# Mutating a minibinder against an Rsd/AlgQ anti-sigma factor

A helical phenylalanine stands out at this site on the target, an Rsd/AlgQ family anti-sigma factor from Gammaproteobacteria. Helices 1 and 3 of a 63-residue minibinder gather around its ring, with charged pairs farther out. Nothing here is measured in a lab: the structures are predicted, and each effect is judged from the computed interface.

Target sequence: MLIVTTPAPEAIVERRSQSHRAIEKLVGHRAHMLSLYGELAAHRPYSGAENSEYILSLVQRFCQALIDYTADAHFRLYRFVDNNKERRESVSNIANQVYPAIEESTQLILDFNDKYDAGGDKENDLVSLEHDLSLLGEKLADRIEQEDLLVDVLRASRI

Starting binder: SRRARETRLYRRLLRLLQEYKESGGDEEIAEEIIEVLKELIRESDDDEFVEFIVEYVVDLLSR

Predicted complex (target, then binder):
């Protein structure tokens, strides 16, 4: 009885697929989070608003999307680049360049979530929301600009 | 919901990782990180993502 084996190396396909899946997941989670940020921004001003229950529910959904984006980027994208399997110095240098912005924004994201997702005083939450959201938006813009430097390098090296 | 519980575990894990770095590798925080990982393994149906998280944490805790 003859046994016929297929010689095709599946490991090459899997390695290329991991990088593209990580970028695809990041883009999806980021887009969802930014859509909720934009919807929140459109409901200014928040203090004294007649639709405060809807605004608070939007904030909770944004907090969830914000963490989902942050975790996916941290554990899926940065794990992939930061492991010992990345041989290219240019990718490693870009990762080191972007990490300060990632760490700074992550701390701000966690602080924002502690304040707005953990069930504080709802009236006091809306008083500070405009300021806190504006500051968070500035840091997210900085983070995204730096993230895209890494994403661009990863896309360019897809072979 | 299950998604909400997973998201809260991610938030707790990210905070613990930050505290672990700031403490210079506190063993009690490392034990808390491991407990969160066990909960993520039970709660998540995304085995690939959990595998990435485990690989990251094991590398960090072994430094």
């Amino acid at each position: 009885m003859l046994i016929v084996t297929t010689p095709a190396p599946e490991a090459i396909v899997e390695r290329r697929s991991q990088s593209h899946r990580a970028i695809e997941k990041l883009v999806g989670h980021r887009a969802h989070m930014l859509s909720l940020y934009g919807e929140l921004a459109a409901h200014r001003p928040y203090s004294g608003a007649e639709n405060s229950e809807y605004i608070l529910s939007l904030v909770q959904r944004f907090c969830q999307a914000l963490i989902d984006y942050t975790a996916d980027a941290h554990f899926r994208l940065y794990r992939f680049v930061d492991n010992n399997k990345e041989r290219r110095e240019s990718v490693s240098n870009i990762a080191n360049q972007v990490y300060p912005a990632i760490e700074e924004s992550t701390q701000l994201i966690l602080d924002f979530n502690d304040k707005y997702d953990a069930g504080g005083d709802k009236e006091n939450d809306l008083v500070s929301l405009e300021h806190d959201l504006s500051l968070l938006g500035e840091k997210l813009a900085d983070r995204i600009e730096q993230e895209d430097l890494l994403v661009d390098v990863l896309r360019a090296s897809r072979i | 919901s299950r998604r909400a519980r997973e998201t809260r575990l991610y938030r707790r894990l990210l905070r613990l990782l930050q505290e672990y770095k700031e403490s210079g590798g506190d063993e009690e925080i490392a034990e808390e990180i491991i407990e969160v990982l066990k909960e993520l393994i039970r709660e998540s149906d995304d085995d690939e993502f959990v595998e990435f998280i485990v690989e990251y944490v094991v590398d960090l805790l072994s430094r």

Each round mutates the baseline, meaning the best design so far. Mutated positions are always the binder's, and the phenylalanine is the target's F75.

Round 1. With T to H at position 7, R to N at 11 and L to E at 14 in place, the binder is predicted to fall far short of the baseline. All lie in helix 1, where T7 hydrogen-bonds to target D68, R11 pairs with target D117, and L14 sits among target T70, A71, H74, F75 and L110. The variant cannot be placed reliably. Burying a carboxylate in the leucine's pocket is a likely cost, though the mutations are not separated.

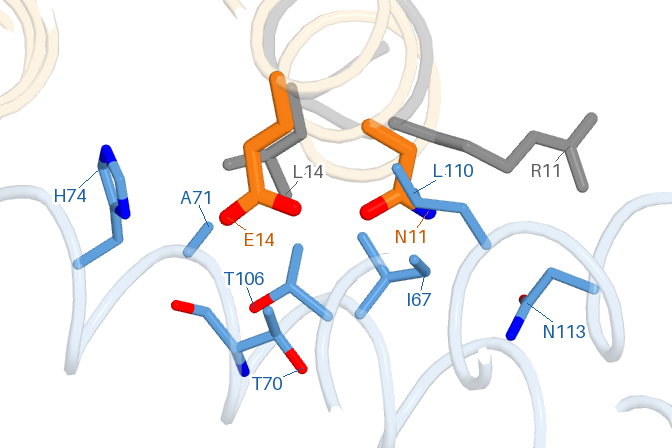
L to E at 14 and R to N at 11, overlaid on the earlier pose, with old side chains gray, new ones orange, and target residues including I67, H74, L110 and N113 blue. Dashes in these pictures mark polar contacts in a single prediction; some don't hold up in repeat predictions, and the text doesn't count them.

Round 2. For predicted binding, R to Q at position 63 is about neutral, and the baseline stays. This terminal arginine only grazes target D82, and the glutamine finds no lasting partner, so there seems little to lose.

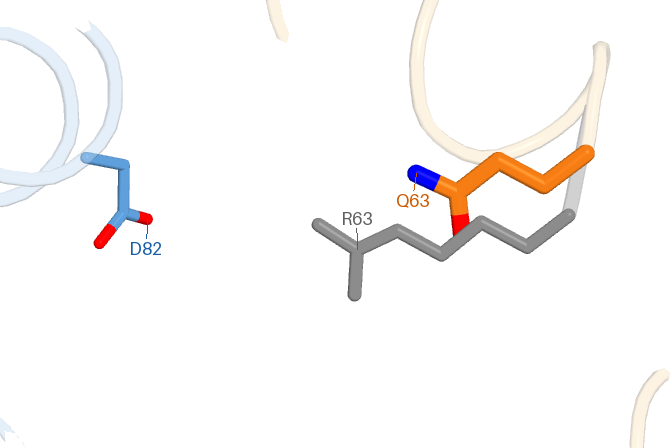
R to Q at 63, with target D82.

Round 3. Following R to I at position 11 and L to N at 14, the complex shows severely impaired predicted binding. No trustworthy arrangement emerges. Isoleucine cannot reproduce the arginine's salt bridge to target D117 or its hydrogen bond to the backbone of target N113, while asparagine brings a polar amide to a largely nonpolar pocket. Either could be responsible.

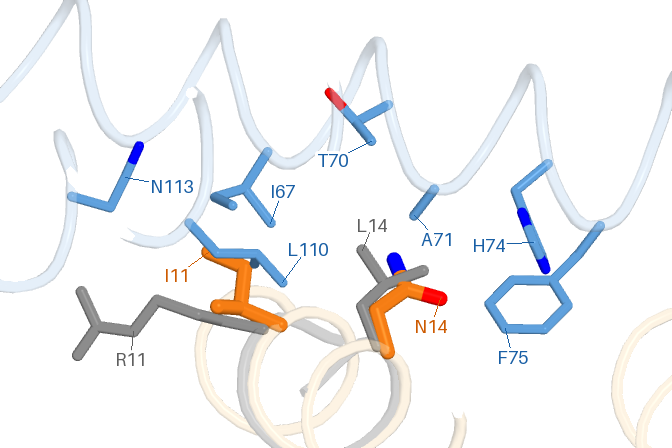
L to N at 14 and R to I at 11, overlaid on the earlier pose near target I67, H74, F75, L110 and N113.

Round 4. What L to F at position 14 produces is weaker predicted binding. The ring touches the same target residues as the leucine: T70, A71, H74, F75 and L110. Nearby, binder Y10 gains contact with target I67, and binder T7 loses its hydrogen bond to target D68. The larger ring may nudge helix 1, suggesting that shape matters here as well as hydrophobicity.

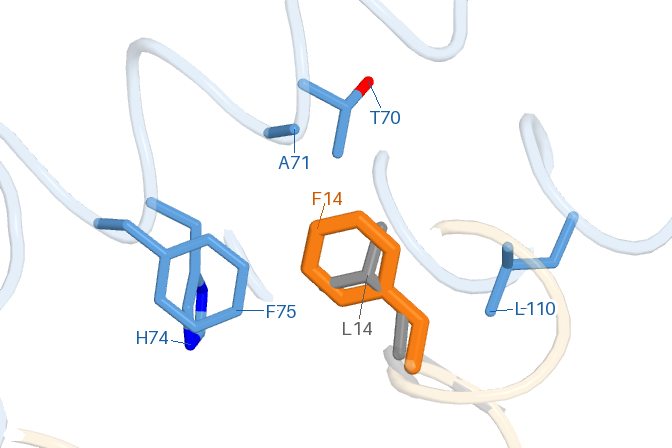
L to F at 14, among target T70, A71, H74, F75 and L110.

Round 5. With L to M at position 14, L to Y at 17 and F to V at 49, the binder is expected to underperform the baseline badly. The original side chains all lean on target F75, the leucines from helix 1 and F49 from helix 3. The variant has no dependable placement; plausibly, reshaping so much of the ring's surroundings spoils the fit.

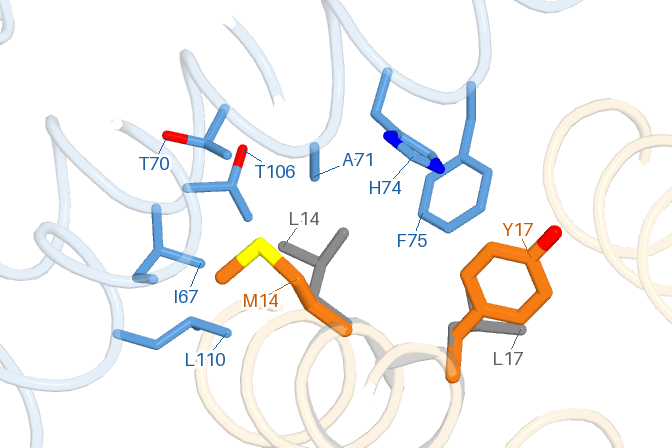
L to M at 14 and L to Y at 17, overlaid on the earlier pose near target A71, H74, F75 and L110.

Round 6. For predicted binding, T to K at position 7 is beneficial, and this becomes the baseline. The threonine's hydrogen bond to target D68 gives way to a salt bridge, while contact with target Q64 persists. Binder R3 loses its own bridge to that aspartate, but in helix 3, F52 gains target F75 and Y56 gains target Y78 and Y99. A long, positive side chain seems to suit this acidic patch, and the added aromatic packing may contribute.

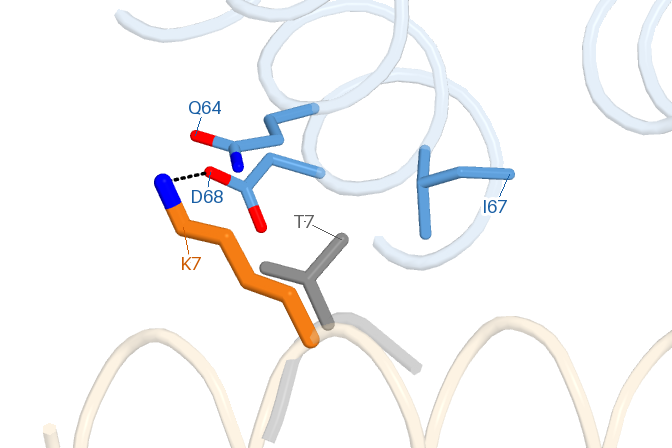
T to K at 7, beside target Q64, I67 and D68.

Round 7. Following Y to N at position 56, modelled binding is greatly impaired. This helix 3 tyrosine hydrogen-bonds to target H74 and nestles among the rings of target H74, F75, Y78 and Y99. With asparagine, the binder's placement becomes uncertain. A short amide can still hydrogen-bond, but presumably cannot fill this aromatic corner.

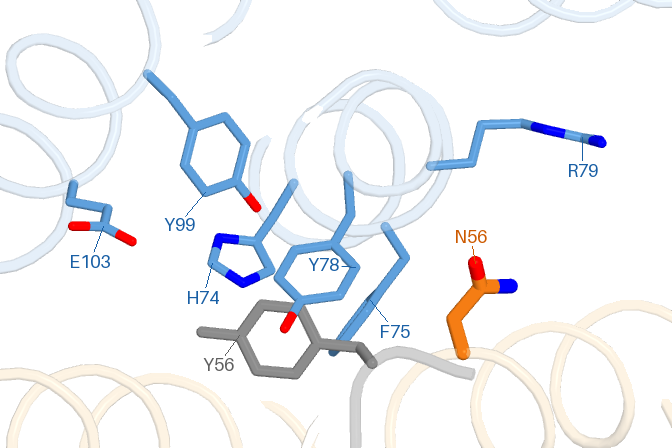
Y to N at 56, with target H74, F75, Y78 and Y99.

Round 8. What R to Y at position 11 produces is weaker computed binding. The arginine bridges to target D114 and D117 and hydrogen-bonds to the backbone of target N113. Tyrosine lies against target I67, L110 and N113 and hydrogen-bonds to D114. Here that apparently fails to repay the lost charge, even though binder R3 recovers its bridge to target D68.

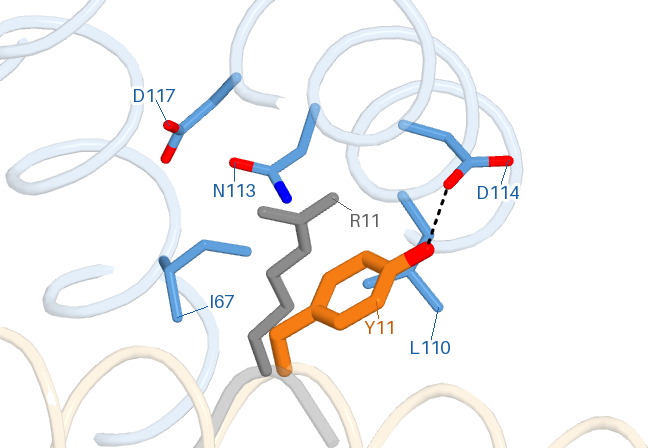
R to Y at 11, among target I67, L110, N113, D114 and D117.

Round 9. With R to K at position 15 in place, the binder is predicted to trail the baseline. From helix 1, the arginine pairs with target D111 and D114 and hydrogen-bonds to the backbone of target L110. Lysine keeps only the D114 bridge and the packing against L110. Since charge is conserved, the difference probably lies in the branched guanidinium group, which can span several acceptors.

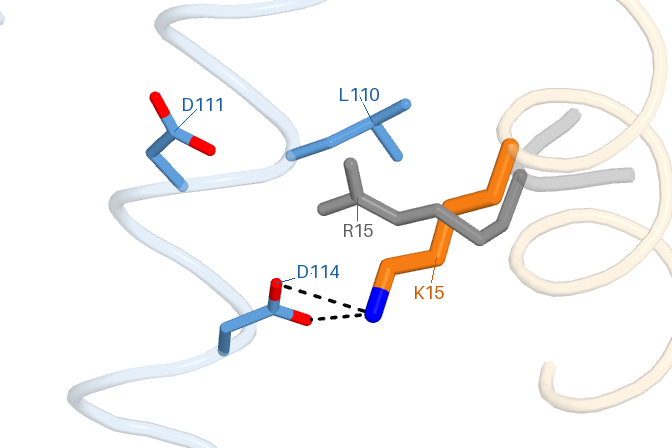
R to K at 15, beside target L110, D111 and D114.

Round 10. For predicted binding, combining A to R at position 4, Y to K at 10 and R to Y at 11 is strongly beneficial, and all three join the baseline. R4 merely brushes target Q60, Q64 and D117, where alanine had no stable contact. K10 keeps the tyrosine's contact with target A71 and adds a bridge to target D68. Y11 again trades salt bridges for a hydrogen bond to target D114, resting on target I67 and L110. Meanwhile binder K7 leaves target D68 and now engages target I67, N113 and D117. The tyrosine hurt on its own in round 8, so context matters: perhaps K10 covers D68 and frees K7 to take over part of the arginine's job. No single mutation can claim the gain.

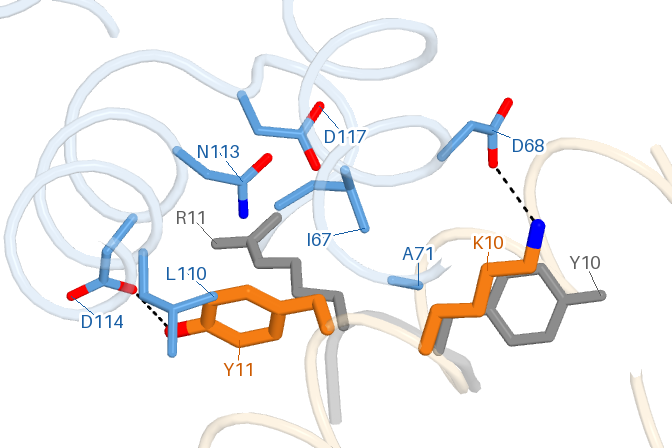
R to Y at 11 and Y to K at 10, with target I67, D68, A71, L110, D114 and D117.

Round 11. Following F to L at position 49 and F to A at 52, the complex shows sharply impaired predicted binding. In helix 3, F49 covers target A71, F75 and R76, of which leucine keeps only R76. F52 spans target Q18, A22, F75, R76 and R79, of which alanine keeps F75 and R79. The smaller side chains probably leave this surface poorly covered.

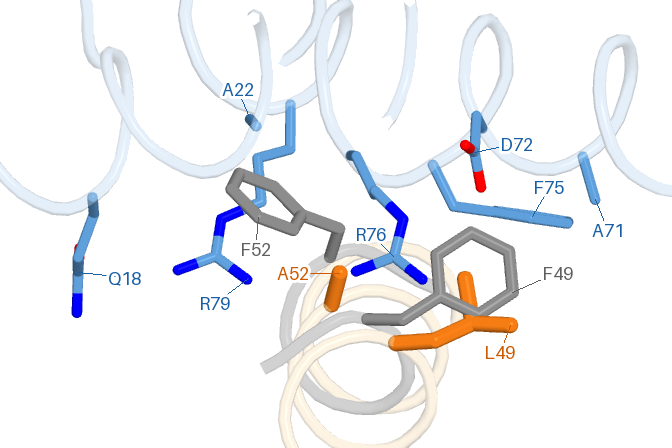
F to A at 52 and F to L at 49, with target A22, A71, F75, R76 and R79.

Round 12. What K to P at position 7, K to F at 21 and F to H at 52 produce is much weaker modelled binding. P7 touches only target Q64, giving up the links to N113 and D117, and proline tends to disrupt helices. F21 loses the lysine's bridge to target E103 and finds no replacement. H52 retains only target R76 and R79. Each is a plausible liability, and their shares are unknown.

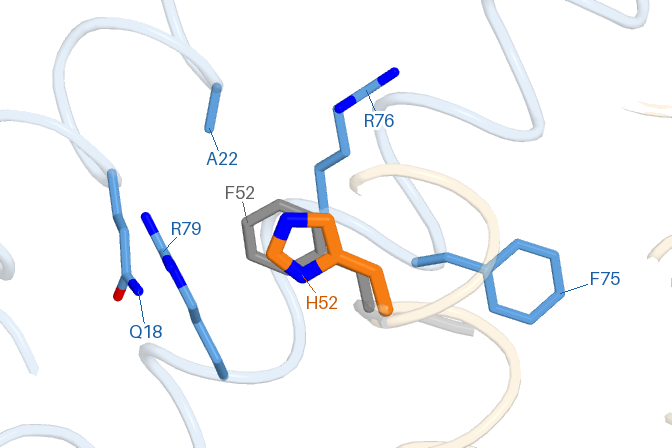
F to H at 52, with target Q18, A22, F75, R76 and R79.

Round 13. With F to A at position 52 alone, the binder is expected to underperform the baseline. Alanine scarcely reaches target F75, R76 and R79, which the ring had covered, and binder E51 and D59 lose contacts with target Q18 and Y78 respectively. The ring's bulk seems useful in itself. The loss is milder than in round 11, suggesting that the leucine at 49 added damage there.

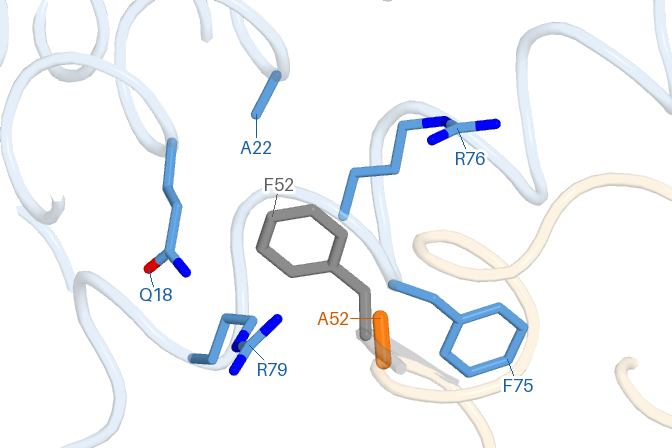
F to A at 52, with target Q18, A22, F75, R76 and R79.

Round 14. For predicted binding, D to L at position 46 with E to L at 48 is highly detrimental. D46, in the loop before helix 3, pairs with target K25 and R76. E48, within that helix, pairs with target R21, though it also sits near the like-charged target E14. The variant has no convincing docked position. Losing the bridges probably outweighs any relief from repulsion.

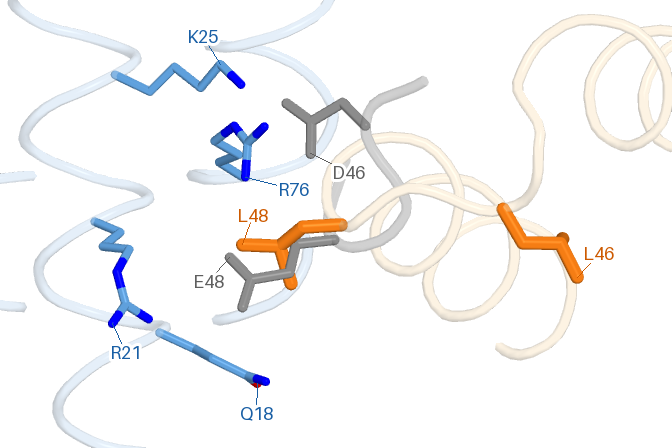
E to L at 48 and D to L at 46, with target Q18, R21, K25 and R76.

Round 15. Following L to I at position 17 and K to E at 38, the complex shows improved predicted binding, and both mutations enter the baseline. Isoleucine rests on target F75 as leucine did, and position 38, in helix 2, has no persistent target contact with either side chain. The contacts do not explain this gain.

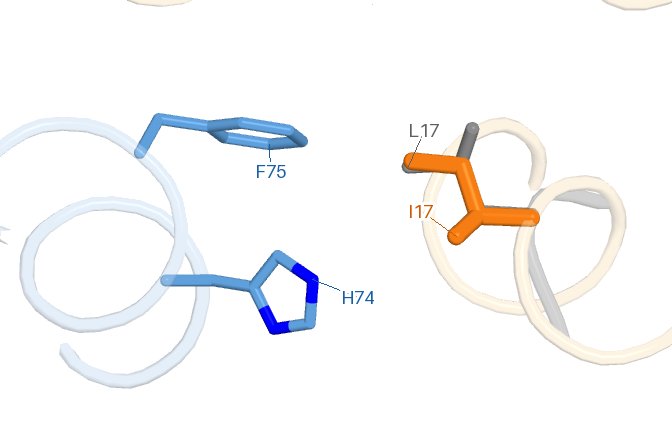
L to I at 17, beside target H74 and F75.

Round 16. What L to I at position 14 and E to W at 51 produce is far weaker predicted binding. Isoleucine stays in the leucine's pocket but loses target H74. In helix 3, tryptophan forfeits the glutamate's bridge to target R79 without settling on the target, and binder E55 slips off target K85. Altered branching, lost charge or both may be responsible.

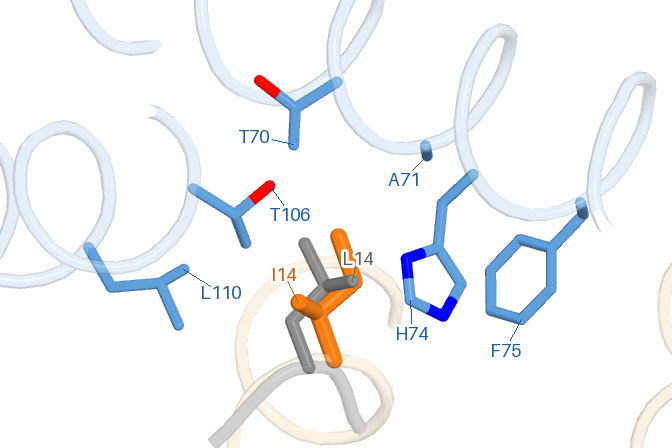
L to I at 14, among target T70, A71, H74, F75 and L110.

The best design overall comes from round 15 and is predicted to bind far better than the start. It carries A to R at position 4, T to K at 7, Y to K at 10, R to Y at 11, L to I at 17 and K to E at 38.

Final binder: SRRRREKRLKYRLLRLIQEYKESGGDEEIAEEIIEVLEELIRESDDDEFVEFIVEYVVDLLSR

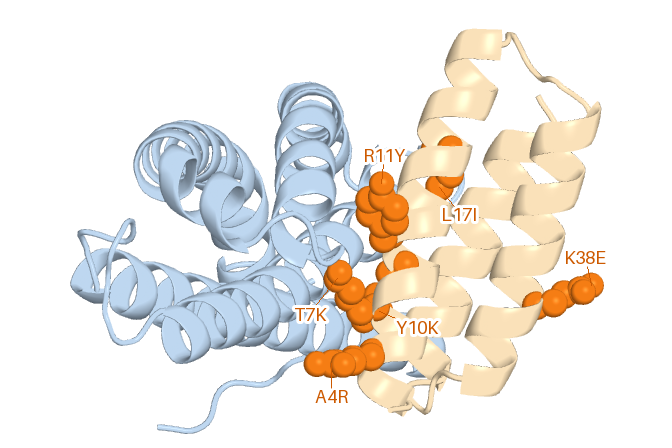
The final complex, with the target pale blue, the binder pale orange, and side chains that differ from the start as orange spheres.

For this target, the predictions favor a closely fitted hydrophobic core around its F75, built from binder L13, L14, I17, F49, F52, I53 and Y56. Single mutations support leucine over phenylalanine at 14, and aromatic rings over small side chains at 52 and 56. The evidence for F49 and I17 comes only from combinations.

Around that core, they favor complementary charge. Helix 1 offers positive side chains to the target's acids: K7 to D117, K10 to D68, K21 to E103, and R15, preferably arginine, to D111 and D114. Tyrosine at 11 is favored only in the company of R4 and K10. On the other flank, binder D46, E48, E51 and E55 meet the target's basic R21, K25, R76 and R79.

The predictions argue against replacing L14, since every variant that does so fares worse, against shrinking the helix 3 aromatics, and against removing salt bridges without compensation.